# Design review of an antibody Fv against ferrous iron transport protein A

The target, ferrous iron transport protein A from Lachnospiraceae: MDMTIPLSKTKEGSKSTVIKLCSKGVMRRRFQDIGITEGTRIECIKKSPLGDPCAYLIGGTLIAIRNDDAKDIIVKIGR

The starting Fv, numbered sequentially along each chain: VH: DVKLVESGGGLVKLGGSLKLSCAASGFTFSSYYMSWVRQTPEKRLELVAVINKDGSKTYYPDTVKGRFTISRDNAQNTLYLQMSSLKSEDTALYYCARGQRSSYLVAEYWGQGTTLTVSS VL: DVVMTQTPLSLPVSLGDQASISCRSSQSLFEILIGNDLHWYLQKPGQSPKLLIYKVSNRASGVPDRFSGSGSGTDFTLKISRVEAEDLGVYFCSQTSFLPPTFGGGTKLEIK

Predicted structure:
Amino acid sequence: MDMTIPLSKTKEGSKSTVIKLCSKGVMRRRFQDIGITEGTRIECIKKSPLGDPCAYLIGGTLIAIRNDDAKDIIVKIGR
Amino acid sequence: DVKLVESGGGLVKLGGSLKLSCAASGFTFSSYYMSWVRQTPEKRLELVAVINKDGSKTYYPDTVKGRFTISRDNAQNTLYLQMSSLKSEDTALYYCARGQRSSYLVAEYWGQGTTLTVSS
Amino acid sequence: DVVMTQTPLSLPVSLGDQASISCRSSQSLFEILIGNDLHWYLQKPGQSPKLLIYKVSNRASGVPDRFSGSGSGTDFTLKISRVEAEDLGVYFCSQTSFLPPTFGGGTKLEIK
Repeated sequence: MDMTIPLSKTKEGSKSTVIKLCSKGVMRRRFQDIGITEGTRIECIKKSPLGDPCAYLIGGTLIAIRNDDAKDIIVKIGR
Repeated sequence: DVKLVESGGGLVKLGGSLKLSCAASGFTFSSYYMSWVRQTPEKRLELVAVINKDGSKTYYPDTVKGRFTISRDNAQNTLYLQMSSLKSEDTALYYCARGQRSSYLVAEYWGQGTTLTVSS
Repeated sequence: DVVMTQTPLSLPVSLGDQASISCRSSQSLFEILIGNDLHWYLQKPGQSPKLLIYKVSNRASGVPDRFSGSGSGTDFTLKISRVEAEDLGVYFCSQTSFLPPTFGGGTKLEIK
């Protein structure tokens, strides 16, 4: 039984897989342009000292995403 | 009507301690990051401390780290700054600031400030 | 720390003139997906600072549309299309892309 949570709720060091992209409009297109789609693997690398934004490894690239935007990326933990 | 009122400033000797308070009203205090920003006699602005919504995470620049402690009481709608080991360069006007909801380091509202003077 | 350099230090203008204030950062403020976290504040004489522009070009609540911001990376500009007496004071740029957040040294807008 896989747990699904917003990407913003994942912990440092966790590896996850995108289940659903709930973003709309411009942000949805921007996520898709950088390779965030269903099945994309994302690792949470580092949270800033205040917990936002967080750095994620996506397709070999380190990308900072604010929690308010990352909450719309639904992932499952593991693997 | 967002309102931030700082208090507790005064004259303190080198190496002394002082606690500042900021009374907040007109908004849901616990929903916002809060910060202290100071303005030196030369009028330069410098972030002093930041605290998240529930007080679990804080940030300090190296200039004050280990000497200053930001805290909040969400039941009393009050922000605090405990200062110790005070130096002459800590002399400033200290502002309480409320962060923007999404851009939490952006000081959207500022109080009137309270003055700290550190004397030898 | 990221150093924010403002020019000019003092800007004398006549009422109704256009004013332009420059802010330069010691490193790029651009971050993919996040953008540039560059902001402007105005401190009128005897008052606390007030947020004017956030994230380069977004006017804060109640800020007239004669204020506009532009720029990216290391170079940013605040423009006032028609200066009014209420616009006088010291303008500060600020970056929040890096910790610690830092401020420019200020630009004093004053009437000739």

All structures and binding effects described here were computed, and none has been tested by experiment.

1. Changing VL leucine 33 to threonine was predicted to weaken binding greatly. This CDR-L1 leucine had lain against target Arg30, Phe31, Ile34, Ile63 and Ile65, with a backbone hydrogen bond to Arg30. The mutant could not be placed reliably, but threonine was probably too small and polar for this largely hydrophobic patch between helix and strand.

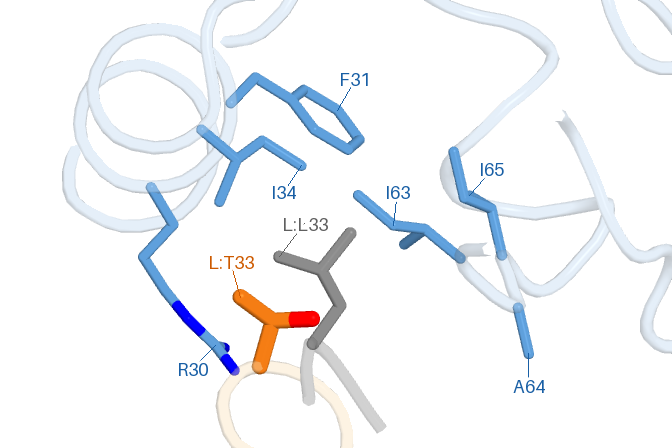
VL leucine 33 to threonine, overlaid on the earlier pose near target Phe31 and Ile63, with the old side chain gray, the new orange and target residues blue. In every panel, a dashed line is a polar contact in that particular model; the text counts only contacts that most of the models share.

2. With VH valine 50 to serine, VH serine 102 to arginine and VL leucine 33 to isoleucine, predicted binding was stronger. VH Arg102 formed a salt bridge to target Asp68, where serine had made no steady contact. VL Ile33 lost the backbone hydrogen bond but kept the hydrophobic patch and reached target Met27, while VH Ser50 still touched target Leu50. The salt bridge and broader packing were plausible contributors, though neither was isolated. This mutant became the running best.

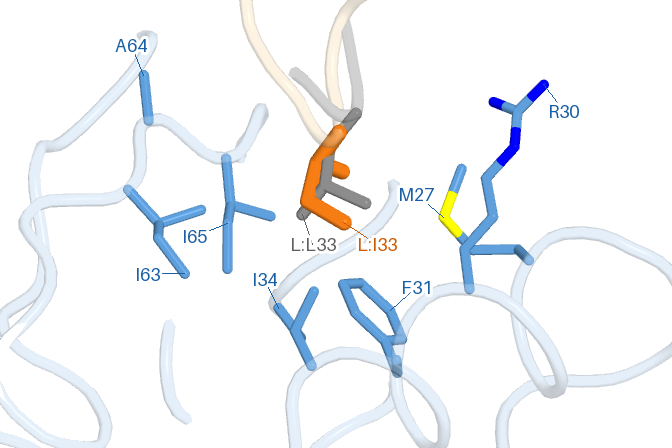
VL leucine 33 to isoleucine among target Met27, Arg30, Phe31, Ile34 and Ile63.

3. Computed binding fell sharply on combining VH asparagine 52 to phenylalanine, VL isoleucine 32 to phenylalanine and VL leucine 99 to glycine. VH Asn52 had grazed target Leu50, VL Ile32 had rested on target Ile34 and Ile63, and VL Leu99 on target Pro49. No dependable complex emerged. The rings may have crowded the interface, or glycine may have left the proline uncovered.

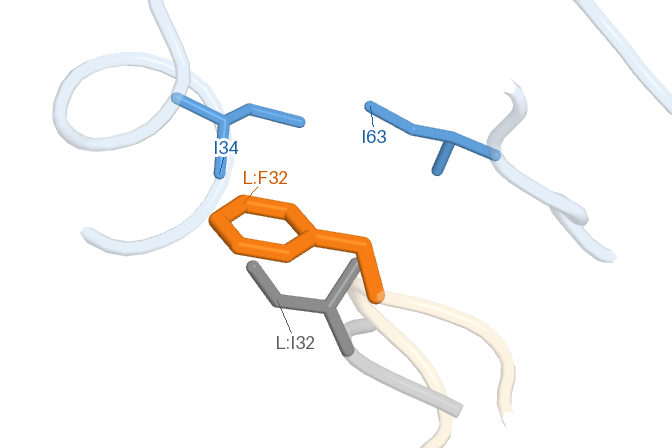
VL isoleucine 32 to phenylalanine beside target Ile34 and Ile63.

4. VL aspartate 37 to tyrosine was predicted to be strongly deleterious. The aspartate had formed a salt bridge with target Arg66. The mutant's binding mode was uncertain, but a bulky neutral ring could not supply that charge pairing, which suggested that the arginine needed its acidic partner.

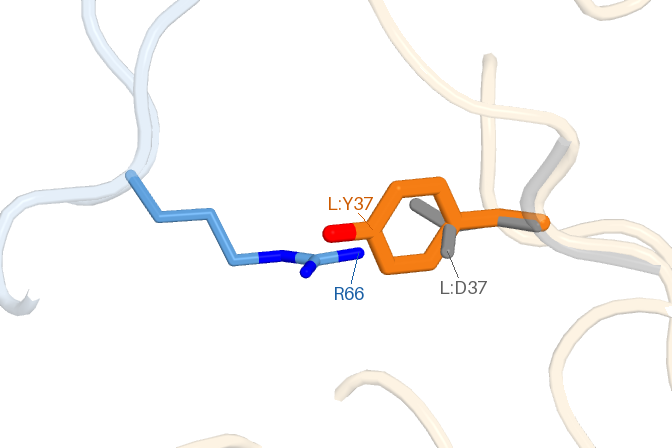
VL aspartate 37 to tyrosine, overlaid on the earlier pose near target Arg66.

5. Together, VH threonine 58 to lysine and VL isoleucine 34 to aspartate were expected to reduce affinity greatly. VH Thr58 had only brushed target Pro49 and Leu50, whereas VL Ile34 had packed against target Pro53, Ala64, Ile65 and Arg66. The mutant lacked a reliable pose. Putting a charge on that mostly nonpolar surface seemed the likelier cause, even with Arg66 nearby.

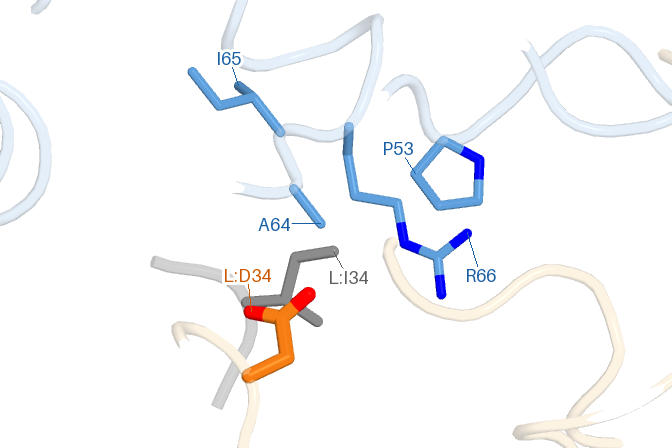
VL isoleucine 34 to aspartate near target Pro53, Ala64, Ile65 and Arg66.

6. VH tyrosine 104 to histidine with VH leucine 105 to isoleucine was predicted to be about neutral. In CDR-H3, the tyrosine had touched target Leu50 and Asp52 and hydrogen-bonded to the Asp52 backbone. Histidine gave up Leu50 but still packed and hydrogen-bonded with Asp52, and VH Ile105 retained the leucine's contact with Leu50. The running best was unchanged.

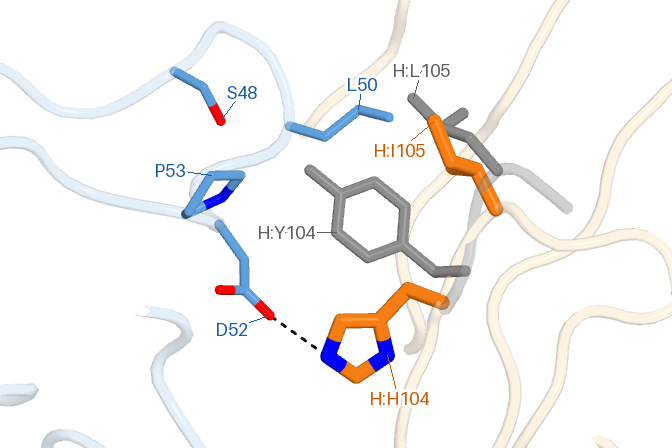
VH tyrosine 104 to histidine and leucine 105 to isoleucine near target Leu50 and Asp52.

7. Predicted binding was much weaker with VH tyrosine 33 to arginine and VH tyrosine 104 to tryptophan. VH Tyr33, in CDR-H1, had packed against target Leu50 and hydrogen-bonded to its backbone; arginine merely skimmed target Asp52. Tryptophan covered target Leu50, Asp52 and Pro53 but made no hydrogen bond, and the VH Arg102 salt bridge also disappeared. Extra ring surface apparently could not make up for these losses.

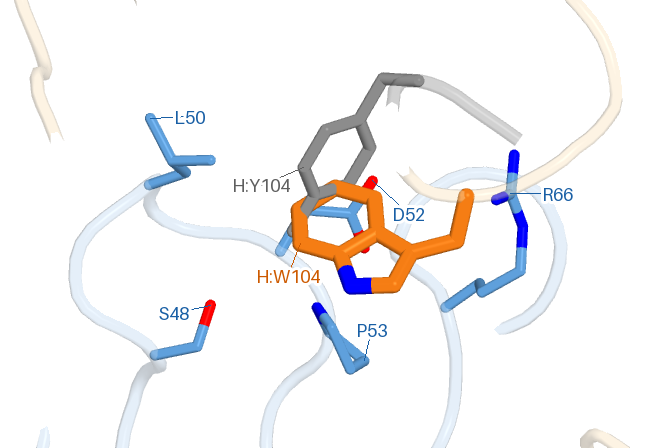
VH tyrosine 104 to tryptophan near target Leu50, Asp52 and Pro53.

8. Computed binding went down with VH serine 50 to valine, VH tyrosine 104 to glycine and VL glutamate 31 to phenylalanine. Valine kept the contact with target Leu50, but glycine lost the tyrosine's hold on Leu50 and Asp52. VL Phe31 found no steady partner, where glutamate had grazed target Ala64. Removing the VH 104 side chain was the most apparent, though unproven, cause.

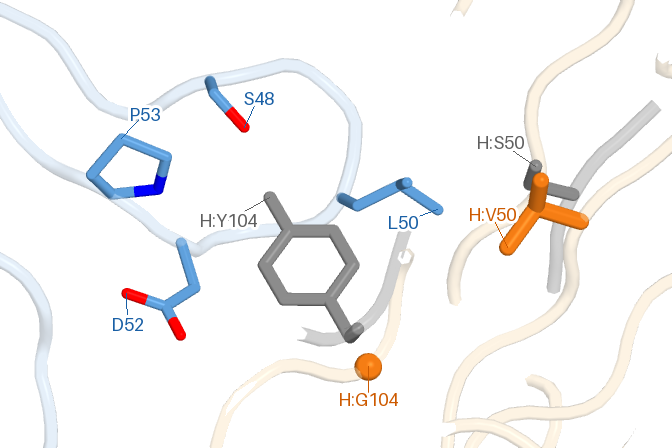
VH tyrosine 104 to glycine and serine 50 to valine near target Leu50 and Asp52.

9. VL isoleucine 34 to arginine was expected to reduce affinity substantially. Arginine kept contact with target Arg66 but lost Pro53, Ala64 and Ile65, and its neighbors VL Ile32 and Ile33 loosened their packing on the target strand. A new backbone hydrogen bond from VH Arg102 to Arg66 did not compensate. The site appeared to need nonpolar bulk rather than a long, charged side chain.

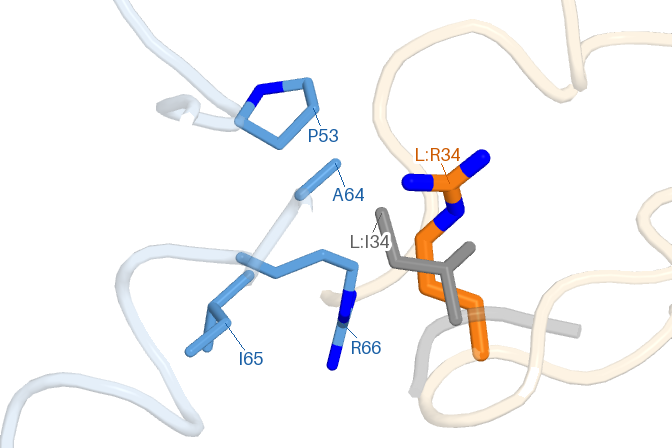
VL isoleucine 34 to arginine near target Pro53, Ala64, Ile65 and Arg66.

10. The combination of VH tyrosine 33 to asparagine, serine 50 to histidine and leucine 105 to aspartate was predicted to be highly deleterious. All the original residues had contacted target Leu50. The mutant had no trustworthy placement, but the edits probably stripped that leucine of hydrophobic cover and may have brought an acid close to target Asp52.

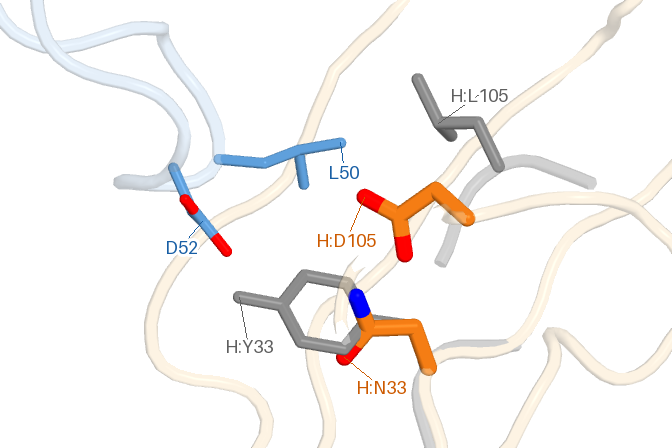
VH leucine 105 to aspartate and tyrosine 33 to asparagine, overlaid on the earlier pose near target Leu50 and Asp52.

11. VH serine 50 to threonine left predicted binding essentially unchanged. Threonine touched target Leu50 as serine had, although VL Ile32 lost contact with target Ile63. This CDR-H2 position seemed to tolerate an added methyl group without profiting from it, and serine was retained.

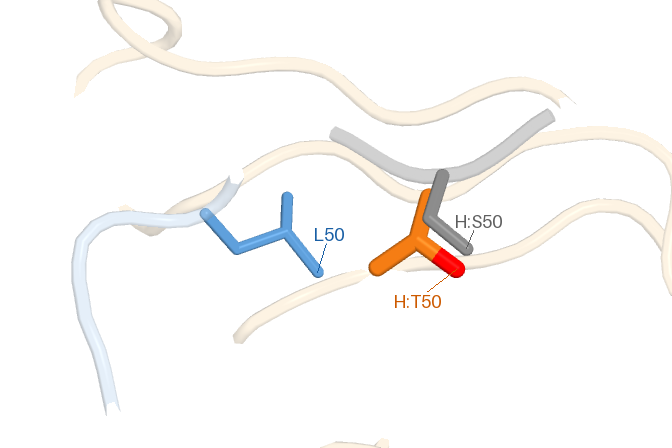
VH serine 50 to threonine beside target Leu50.

12. Computed binding dropped steeply with VH arginine 102 to aspartate, VL isoleucine 33 to phenylalanine and VL isoleucine 34 to aspartate. No convincing pose was found. Aspartate would be expected to repel target Asp68, the arginine's former partner, while the VL edits put a rigid ring and a charge where isoleucines had fitted the target's helix and strand. Their separate costs were unresolved.

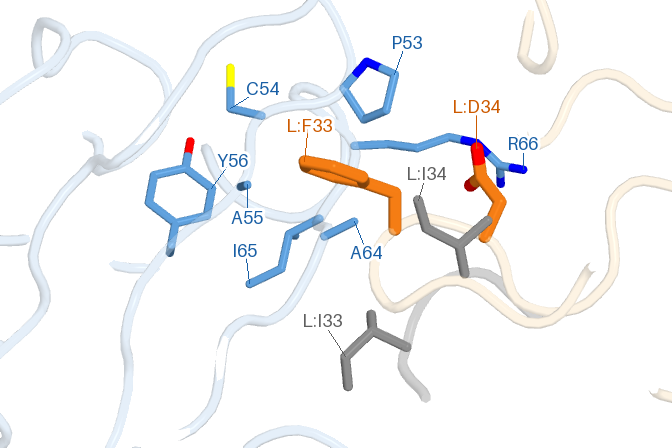
VL isoleucine 33 to phenylalanine and isoleucine 34 to aspartate, overlaid on the earlier pose near target Pro53, Ala64, Ile65 and Arg66.

13. VL glutamate 31 to glutamine with VL lysine 55 to glutamine was predicted to strengthen binding. Position 31 still only grazed target Ala64. In CDR-L2, VL Lys55 had held a positive charge near target Arg66, which neutral glutamine touched lightly. Relief of that repulsion was a plausible explanation, though an incomplete one, since VH Arg102 now approached Arg66 and VH Leu105 lost target Leu50. Both edits were carried into the running best.

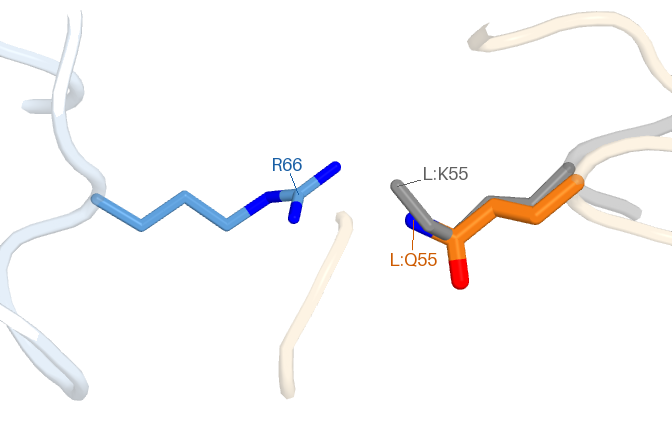
VL lysine 55 to glutamine beside target Arg66.

14. With VL isoleucine 34 to alanine, predicted binding was far weaker. Alanine lost target Pro53 and Ala64 and scarcely reached Arg66, and VL Ile33 slipped off target Ile63. Hydrogen bonds gained elsewhere did not offset this. Because alanine added no charge, the result suggested that the isoleucine's bulk mattered in itself.

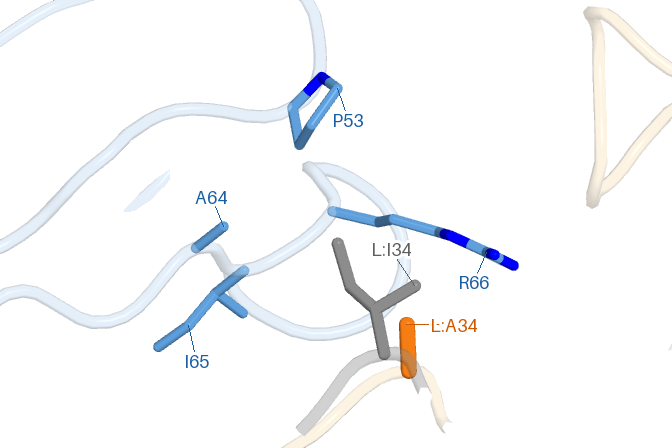
VL isoleucine 34 to alanine near target Pro53, Ala64 and Arg66.

15. VH tyrosine 104 to histidine was expected to enhance affinity. Histidine left target Leu50 but packed against target Asp52 and hydrogen-bonded to it, where tyrosine had bonded to its backbone. VH Leu105 regained Leu50. The smaller polar ring may have suited the aspartate while making room for the leucine. The neutral result in mutant 6 could have reflected its VH Ile105 or its lack of the new VL glutamines. The edit was kept.

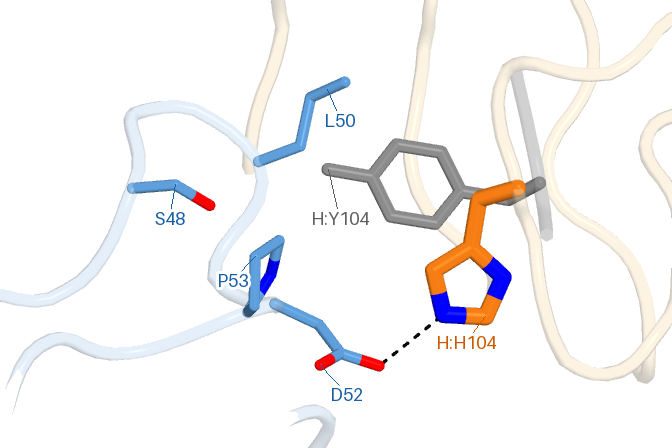
VH tyrosine 104 to histidine near target Leu50, Asp52 and Pro53.

Mutant 15 was the best design overall, with a confidently modeled interface and much stronger predicted binding than the start. It carried VH Ser50, Arg102 and His104 with VL Gln31, Ile33 and Gln55.

Its sequence: VH: DVKLVESGGGLVKLGGSLKLSCAASGFTFSSYYMSWVRQTPEKRLELVASINKDGSKTYYPDTVKGRFTISRDNAQNTLYLQMSSLKSEDTALYYCARGQRRSHLVAEYWGQGTTLTVSS VL: DVVMTQTPLSLPVSLGDQASISCRSSQSLFQIIIGNDLHWYLQKPGQSPKLLIYQVSNRASGVPDRFSGSGSGTDFTLKISRVEAEDLGVYFCSQTSFLPPTFGGGTKLEIK

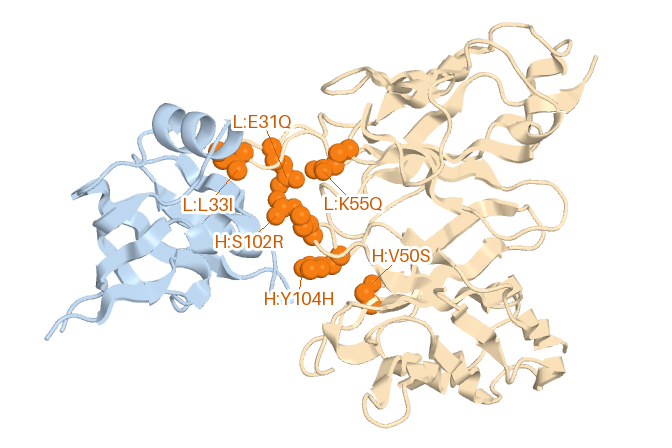
The whole final complex, with the target pale blue, the binder pale orange and side chains that differ from the start as orange spheres.

The predictions favored medium-sized aliphatic side chains in CDR-L1: VL Ile33 against target Met27, Arg30, Phe31, Ile34 and Ile63, and VL Ile34 against target Pro53, Ala64 and Arg66. Threonine at VL 33, and alanine or arginine at VL 34, each carried a large predicted cost on its own.

Around target Pro49 and Leu50, the favored designs kept cover from VH Tyr33, Lys57, Tyr59 and Leu105 and VL Leu99, with serine or threonine at VH 50. A compact hydrogen-bonding ring, histidine, suited VH 104 beside target Asp52.

The preferred charges were complementary: VH Arg102 paired with target Asp68 and Asp69, and VL Asp37 with target Arg66, which also hydrogen-bonded to VH Ser103. The predictions argued against losing that aspartate or shrinking or charging the hydrophobic contacts. Less firmly, since the evidence came from combined edits, they disfavored a lysine at VL 55 and added aromatic bulk in CDR-L1.